Substitutions in an antibody Fv against a DNA ligase BRCT domain

The target was the BRCT domain of DNA ligase from Limosilactobacillus reuteri: NPDSEWNGRRVVLTGKLTEMTRGEAKSWLENHGAKVTESVSKKTDIVIAGADAGSKLTKAQNLGIDVWNEQQFSQAMKEEQ

The starting Fv, its heavy (HC) and light (LC) chains each numbered sequentially, was: VH: QVQLQQPGTDLVKPGASVKLSCKASGYSITFFLFHWVKQRPGQGLEWIGNISPLLGLVNQNEKFKNKATLTVDKSSSTAYMHLSSLTSEDSAVYYCAINRLRHKYWGQGTTLTVSS VL: DIVMTQSQKFMSTSVGDRVSVTCKASQNVDDRVAWYQQKPGQSPKALIYSAFNRISGVPDRFTGSGSGTDFTLTISDVQSEDLTEYFCEQRFDLPRTFGGGTKLEIK

In silico complex, binder last:
């Protein structure tokens, strides 16, 4: 969806999700134009952190990158529809 | 939705310290980074730093290393910035902010006046 | 620190005109630039993120462009409420840094 606010955003998924699988989250993001990557970097726009997120969460903090929990992501998905 | 509440004004004497507050309501703050920004009259914005409530980690602009100390109280959902050894150059509006993809939240700012 | 320079502090324009506010980074920041509007007595309001992407609810007369070091906020069909101050911010590295601001004024 080229009109989505997610279009062009670089997103990292980390940790365990409970409301959806990481595959479902990745597919949704890519369908809305986001680039889902495995590593947090200075180019990352947002990290979506589930349970037990670990070192990627710490790296996001150290780089000043926004972090969302699963509930915030789920709400954003609903608002995009 | 998140709202950020800051006191509107504070008047202090040179040499004193002050603790500015930023209270978040409407959402859990655990995953948000609280940012602090300084704006002197007629001047631009200066990023002071941010703090993660989850990890307690602070990233801070080196210019403010010995001036500002950032803390957060998760139980009250309040971020704090302690400013020490105040001078007239510390007179400014201080904003707190949290960025979200769909919602951008800024406090109204606290106008700090340092005057003898 | 990455320096963000808005070389014009003031720009005169008229309602209905097209105006471009520029911002130059001291090094490559990819597309990691945001634009803000600030009206007197108010906190900043985000307009554009990642150089091109308009925040929801921001009028489509605001467009962002640029990458690398040179960035532009363009306002087409300027309205009276647009005659205020605009700042850029780089989000590529810490510390986050802002441009010095550009005030749009009525001619």
């Amino acid at each position: 969806n080229p009109d989505s606010e997610w279009n062009g955003r670089r997103v990292v998924l980390t940790g365990k999700l409970t409301e959806m699988t990481r595959g479902e989250a990745k597919s949704w993001l890519e369908n809305h134009g986001a680039k889902v990557t495995e590593s947090v970097s200075k180019k990352t726009d947002i990290v979506i952190a589930g349970a037990d997120a670990g070192s990627k969460l710490t790296k996001a903090q150290n780089l000043g990158i926004d972090v969302w929990n699963e509930q915030q992501f789920s709400q954003a998905m609903k608002e995009e529809q | 939705q998140v709202q950020l509440q800051q006191p509107g004004t504070d008047l202090v004497k040179p040499g004193a310290s002050v603790k500015l507050s930023c209270k978040a309501s409407g959402y859990s703050i655990t995953f948000f980074l609280f940012h602090w920004v300084k704006q002197r009259p007629g001047q631009g914005l200066e990023w002071i730093g941010n703090i993660s409530p989850l990890l307690g980690l602070v990233n801070q602009n080196e210019k403010f290393k010995n001036k500002a100390t950032l803390t957060v109280d998760k139980s009250s959902s309040t971020a704090y910035m302690h400013l020490s050894s105040l001078t007239s150059e510390d007179s400014a509006v201080y904003y707190c902010a949290i960025n979200r993809l769909r919602h951008k939240y800024w406090g109204q700012g606290t106008t700090l006046t340092v005057s003898s | 620190d990455i320096v963000m320079t808005q070389s014009q502090k003031f720009m005169s324009t008229s309602v209905g005109d097209r105006v471009s506010v520029t911002c130059k980074a001291s090094q490559n920041v990819d597309d990691r630039v945001a634009w803000y509007q600030q009206k007197p007595g108010q906190s900043p309001k985000a307009l554009i993120y990642s150089a091109f992407n308009r925040i929801s609810g921001v009028p489509d007369r605001f467009t962002g462009s640029g990458s690398g070091t040179d960035f532009t906020l363009t306002i087409s069909d300027v309205q009276s409420e647009d005659l205020t101050e605009y700042f850029c911010e780089q989000r590529f590295d810490l510390p986050r840094t802002f441009g010095g601001g550009t005030k749009l004024e009525i001619k």

All structures and binding effects described here were computed, and none is an experimental finding.

1. Once HC Ser28Asn, HC Leu54Val and LC Arg32Lys were made, the predicted interaction was strengthened, and this candidate became the parent. LC Lys32 kept arginine's salt bridge to target Asp45, while its backbone hydrogen bond moved from target Thr44 to Lys43. The shorter HC Val54 lost contact with target Leu57, and HC position 28 made no lasting contact before or after. The pose also shifted, so no single substitution could be credited.

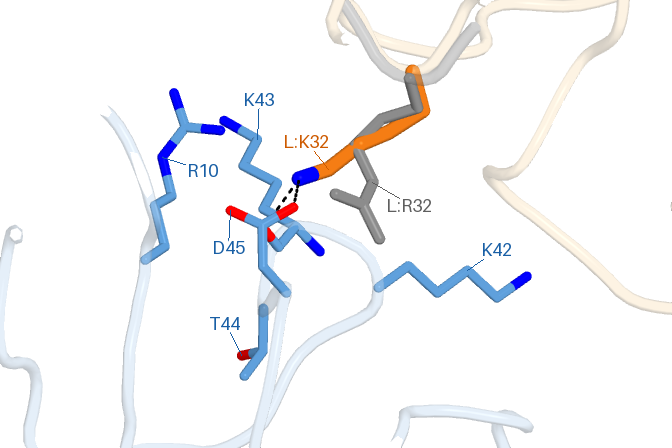
LC Arg32Lys beside target Lys43, Thr44 and Asp45, with the old side chain gray, the new one orange and target residues blue. Only one of the repeated predictions is pictured each time, with dashes for its possible hydrogen bonds; the description keeps to bonds found in a majority of the models.

2. Together, HC Arg100Leu and HC Arg102Leu left the modelled complex about as stable as before, and the parent was retained. HC position 100 gave up salt bridges to target Glu5 and Glu79. HC position 102 exchanged hydrogen bonds to the backbone of target Pro2 and Ser4 for packing against Arg9 and Ile46. In the shifted pose, new nonpolar contact may have offset the polar losses.

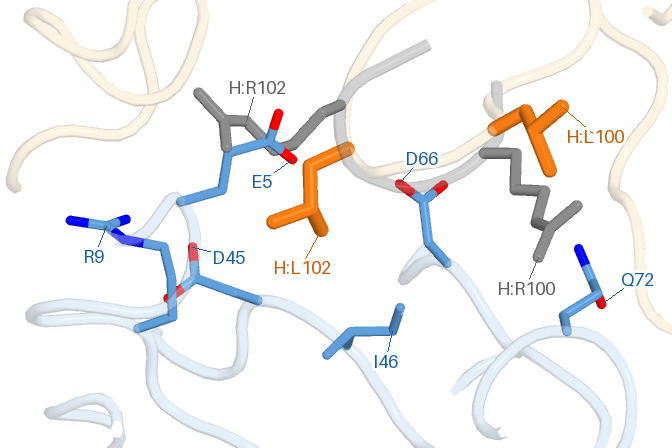
HC Arg100Leu and HC Arg102Leu near target Glu5, Arg9 and Ile46, with the old binder superposed on the new pose.

3. Introducing HC Leu101Tyr and LC Asn53Arg gave tighter predicted binding, and both were carried forward. Like leucine, HC Tyr101 lay against target Glu5 and Arg9, but the larger ring also reached Ile46 and Trp68, and the residue hydrogen-bonded to the Glu5 backbone. LC Arg53 reached the backbone of target Glu5 and Asn7, where asparagine had made no stable contact. These additions, in a shifted pose, apparently outweighed placing a positive charge near target Arg9.

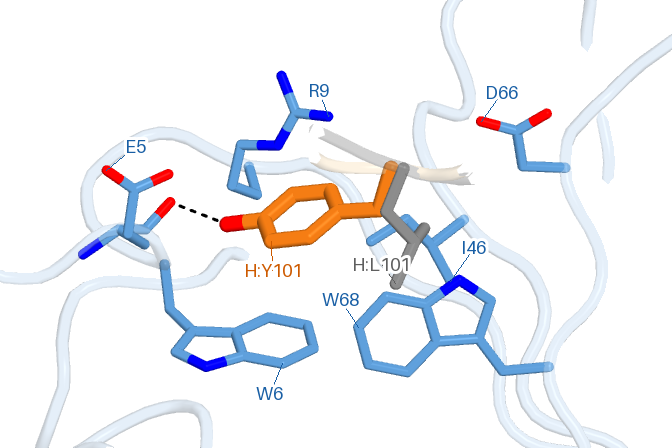
HC Leu101Tyr among target Glu5, Arg9, Ile46 and Trp68, with the old binder superposed on the new pose.

4. For HC Leu33Asn with LC Tyr49Val, predicted binding was down, and the pair was discarded. HC Leu33 had rested on target Gln61 and Gly64, whereas the polar asparagine only grazed Asp66. LC Tyr49 had hydrogen-bonded to target Glu5 and lain against Arg9; valine, shorter and without a hydroxyl, did neither. The pose moved, and either loss could have been responsible.

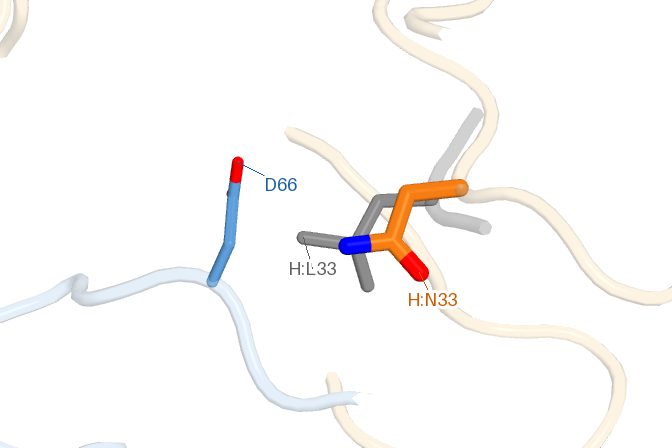
HC Leu33Asn near target Asp66, with the old binder superposed on the new pose.

5. HC Leu57Thr and HC Asn99Ser were evaluated together, and the computed effect was unfavorable, so neither was kept. HC Leu57 had packed against Thr58 in a target helix, but the smaller threonine merely brushed Gln61 and Asn62. HC position 99 remained marginal to target Asp66. Reduced helix coverage was a plausible cause, although the salt bridge from HC Arg102 to target Glu79 also disappeared.

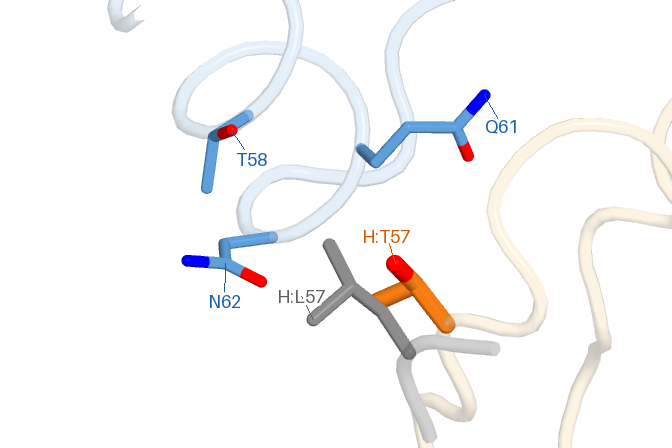
HC Leu57Thr beside target Thr58, Gln61 and Asn62.

6. In the prediction, HC Arg100Leu with HC Tyr101Leu appeared neutral, and the parent stood. HC position 100 had little target contact with either side chain. HC Leu101 retained packing on target Trp68 but lost tyrosine's contacts with Glu5, Arg9 and Ile46. Either those contacts mattered less than their extent suggested, or HC Leu100 compensated for them.

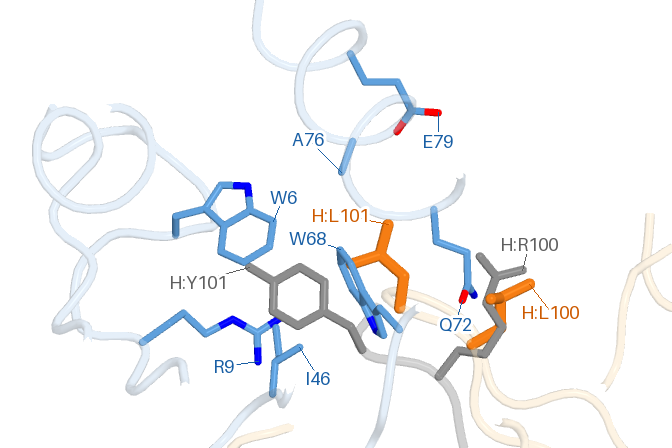
HC Tyr101Leu and HC Arg100Leu near target Arg9, Ile46, Trp68 and Gln72.

7. Once HC Pro53Leu, HC Arg102Leu and LC Leu94Val were made, the predicted interaction stayed near that of the parent, which was retained. HC position 53 remained uninvolved. HC position 102 traded its salt bridge to target Glu79 for packing on Arg9, and LC Val94 loosened leucine's contact with target Leu63. A new hydrogen bond from HC Asn59 to the backbone of target Asn62 may have helped balance the losses.

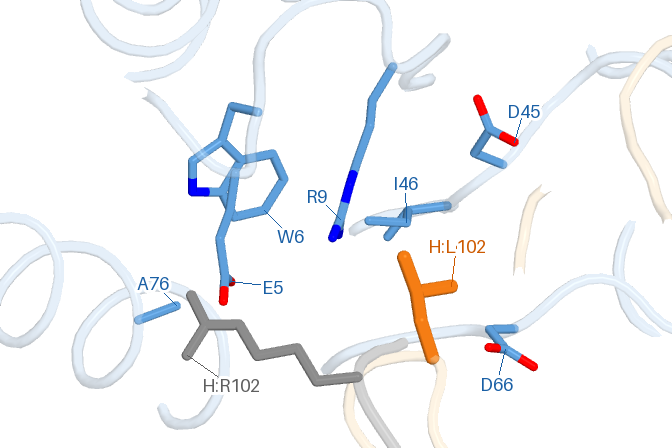
HC Arg102Leu near target Glu5, Trp6 and Arg9.

8. The pair HC Phe31Tyr and LC Asp93Glu stabilized the modelled complex, producing a new parent. HC Tyr31 occupied the same target patch as phenylalanine, formed by Ala49, Leu57, Val67, Trp68 and Asn69. LC Glu93, one methylene longer than aspartate, kept the salt bridge to target Lys42. These unchanged contacts did not explain the gain, although elsewhere LC Asp31 acquired a salt bridge to target Arg9.

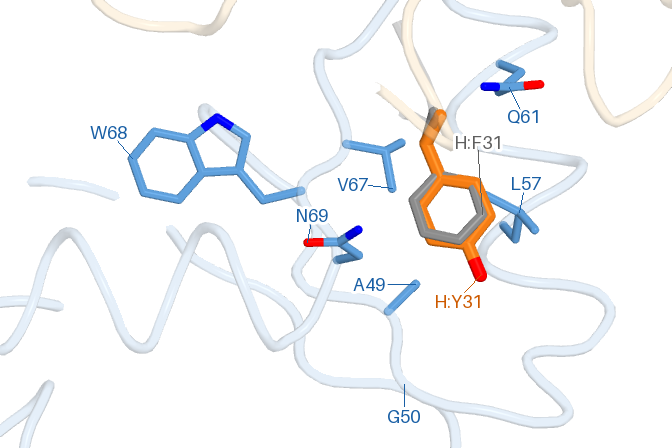
HC Phe31Tyr against target Ala49, Leu57, Val67, Trp68 and Asn69.

9. Introducing HC Tyr31Phe and HC Arg100Leu led to tighter predicted binding, and this candidate became the parent. The restored HC Phe31 covered most of the same patch, losing target Trp68 and a hydrogen bond to Gln61. HC Leu100, replacing a scarcely engaged arginine, hydrogen-bonded through its backbone to target Trp68, and HC Arg102 regained target Glu79. Leucine may have helped seat the loop, though it had brought no net gain in candidates 2 and 6.

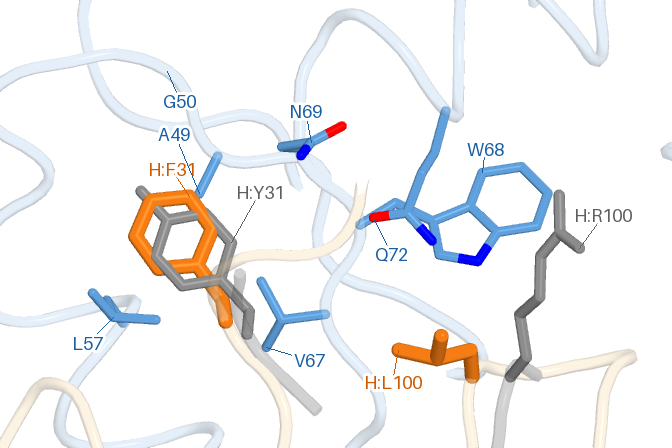
HC Tyr31Phe and HC Arg100Leu near target Leu57, Val67, Trp68 and Gln72.

10. For HC Thr30Glu, HC Phe32Val and HC Arg102Leu, predicted binding was flat, and none was adopted. HC Glu30 preserved threonine's hydrogen bond to target Asn69, and HC position 32 still only skimmed target Gln61. HC Leu102 could not form arginine's salt bridges to target Glu5 and Glu79, but it packed on Arg9, Ile46 and Asp66. Its backbone also hydrogen-bonded to Asp66, perhaps completing an even exchange.

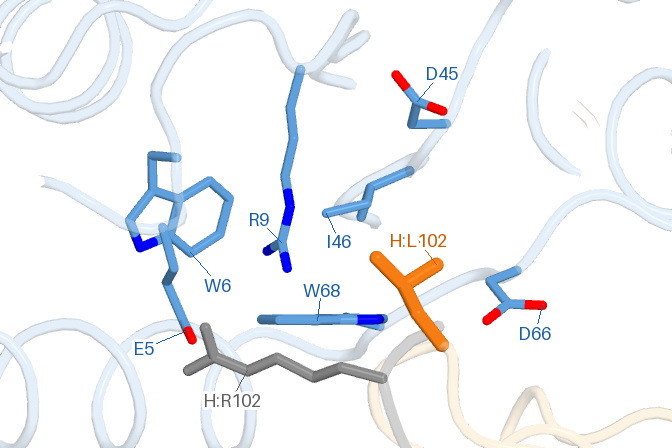
HC Arg102Leu among target Glu5, Arg9, Ile46 and Asp66.

11. HC Leu33Pro and HC Arg102Gly were assessed jointly, and the computed effect was unfavorable, leaving the parent in place. HC Pro33 kept target Gln61 but lost Gly64. HC Gly102 surrendered both salt bridges and the packing on target Trp68, with no side chain to offer in return. Both changes removed contact, and proline and glycine may also have altered the conformations their loops preferred.

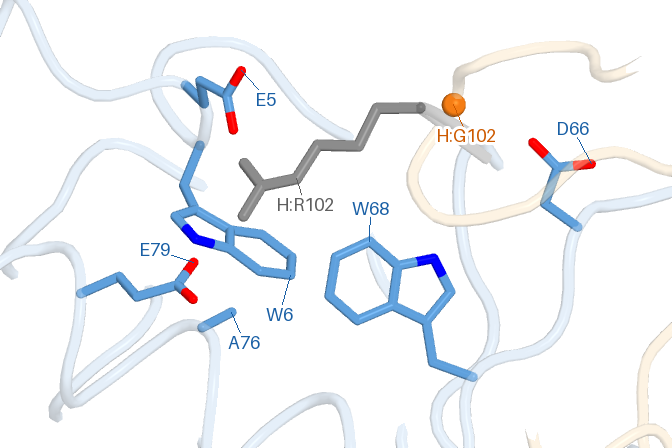
HC Arg102Gly near target Glu5, Asp66, Trp68 and Glu79.

12. According to the prediction, HC Arg102Leu with LC Leu94Val appeared to compromise binding, and the pair was set aside. HC Leu102 again replaced the salt bridges with packing, here on target Arg9, Ile46 and Trp68. LC Val94 only glanced off target Asn62 and Leu63. Comparison with candidate 10 pointed toward the shortened LC side chain, although candidate 7 had tolerated both substitutions in a different background.

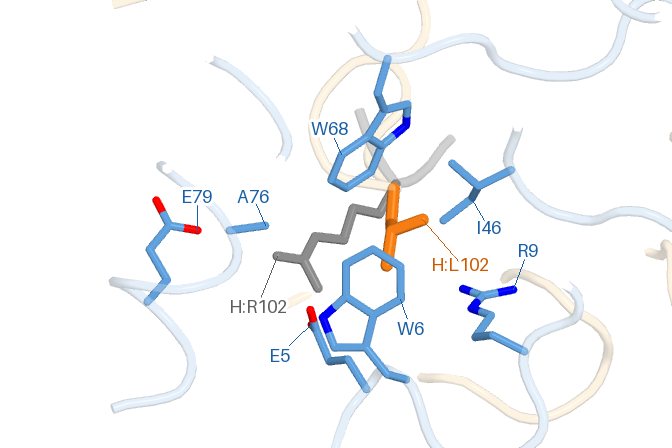
HC Arg102Leu among target Arg9, Ile46, Trp68 and Glu79.

13. Once HC Phe32Val and HC Arg102Leu were made, the predicted interaction was essentially preserved, and the parent remained. HC Val32 was as peripheral as phenylalanine, while HC Leu102 traded the salt bridges for packing on target Ile46 and Asp66 and a backbone hydrogen bond to the latter. Candidate 10 differed only by HC Thr30Glu and fared alike, suggesting that substitution had contributed little.

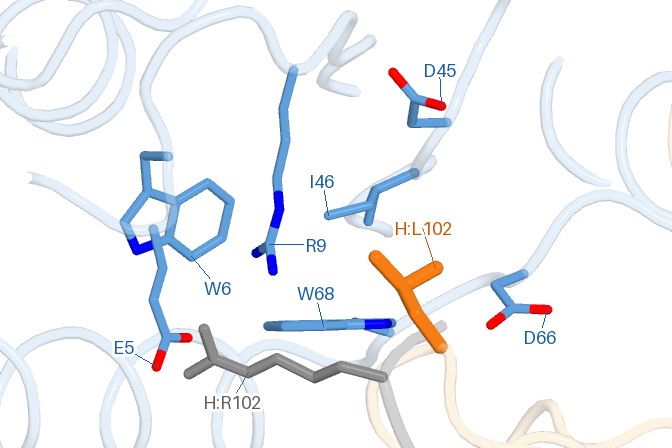
HC Arg102Leu near target Glu5, Ile46 and Asp66.

14. Combining HC Leu55Phe and HC Leu100Gly strongly destabilized the modelled complex, and neither was kept. HC Leu55 had lain along target Leu57, Thr58 and Gln61. Phenylalanine instead occupied the patch around target Ala49 and Val67, while HC Phe31 lost Ala49 and Leu57, suggesting that the two rings competed for one site. HC Gly100 also lost the backbone hydrogen bond to target Trp68, possibly through greater loop flexibility.

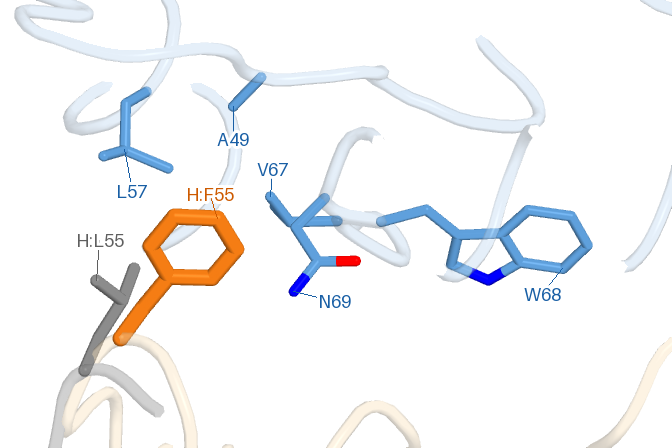
HC Leu55Phe against target Ala49, Leu57 and Val67, with the old binder superposed on the new pose.

15. Introducing HC Arg102Leu, LC Glu93Asp and LC Leu94Val resulted in looser predicted binding, so the parent was retained. This time HC Leu102 found no stable contact to replace the salt bridges, and LC Val94 again drew away from target Leu63. LC Asp93 still paired with target Lys42. Since candidate 12 had declined without it, the aspartate was not needed to explain the result.

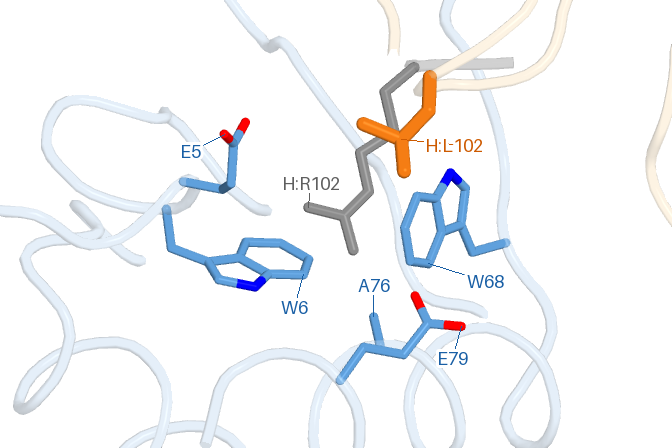
HC Arg102Leu near target Glu5, Trp68 and Glu79.

The best design overall was candidate 9, predicted with a confident interface to bind far better than the starting Fv. It carried HC Ser28Asn, HC Leu54Val, HC Arg100Leu, HC Leu101Tyr, LC Arg32Lys, LC Asn53Arg and LC Asp93Glu: VH: QVQLQQPGTDLVKPGASVKLSCKASGYNITFFLFHWVKQRPGQGLEWIGNISPVLGLVNQNEKFKNKATLTVDKSSSTAYMHLSSLTSEDSAVYYCAINLYRHKYWGQGTTLTVSS VL: DIVMTQSQKFMSTSVGDRVSVTCKASQNVDDKVAWYQQKPGQSPKALIYSAFRRISGVPDRFTGSGSGTDFTLTISDVQSEDLTEYFCEQRFELPRTFGGGTKLEIK

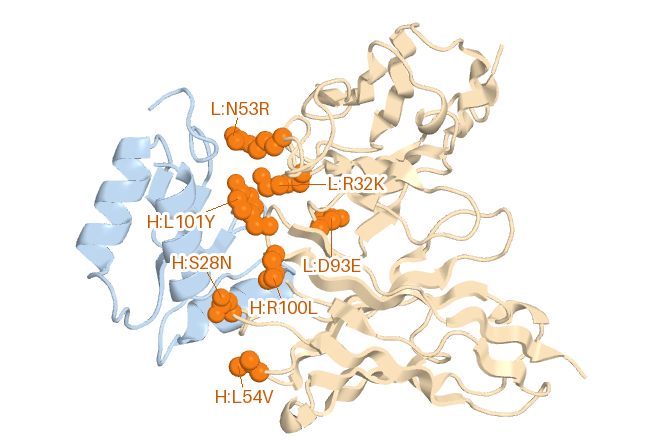
The final complex, with the target pale blue, the binder pale orange and side chains differing from the start as orange spheres.

The predictions favored one aromatic ring, at HC position 31, on the target patch of Ala49, Leu57, Val67 and Asn69. Leucines at HC positions 33, 55 and 57 and LC position 94 covered the target stretch from Leu57 to Gly64. Around target Trp68, the favored loop combined HC Leu100, the broad ring of HC Tyr101, and HC Arg102 paired with target Glu5 and Glu79. Leucine could sometimes replace that arginine, but never in an improved candidate.

On the polar side, the favored arrangement placed an acid at LC position 93 against target Lys42, a base at LC position 32 against target Asp45, and LC Arg53 against the backbone of target Glu5 and Asn7. Although no substitution was tested alone, the predictions argued against shrinking the contacting leucines or LC Tyr49, putting proline at HC position 33 or glycine at HC positions 100 and 102, and adding a competing ring at HC position 55.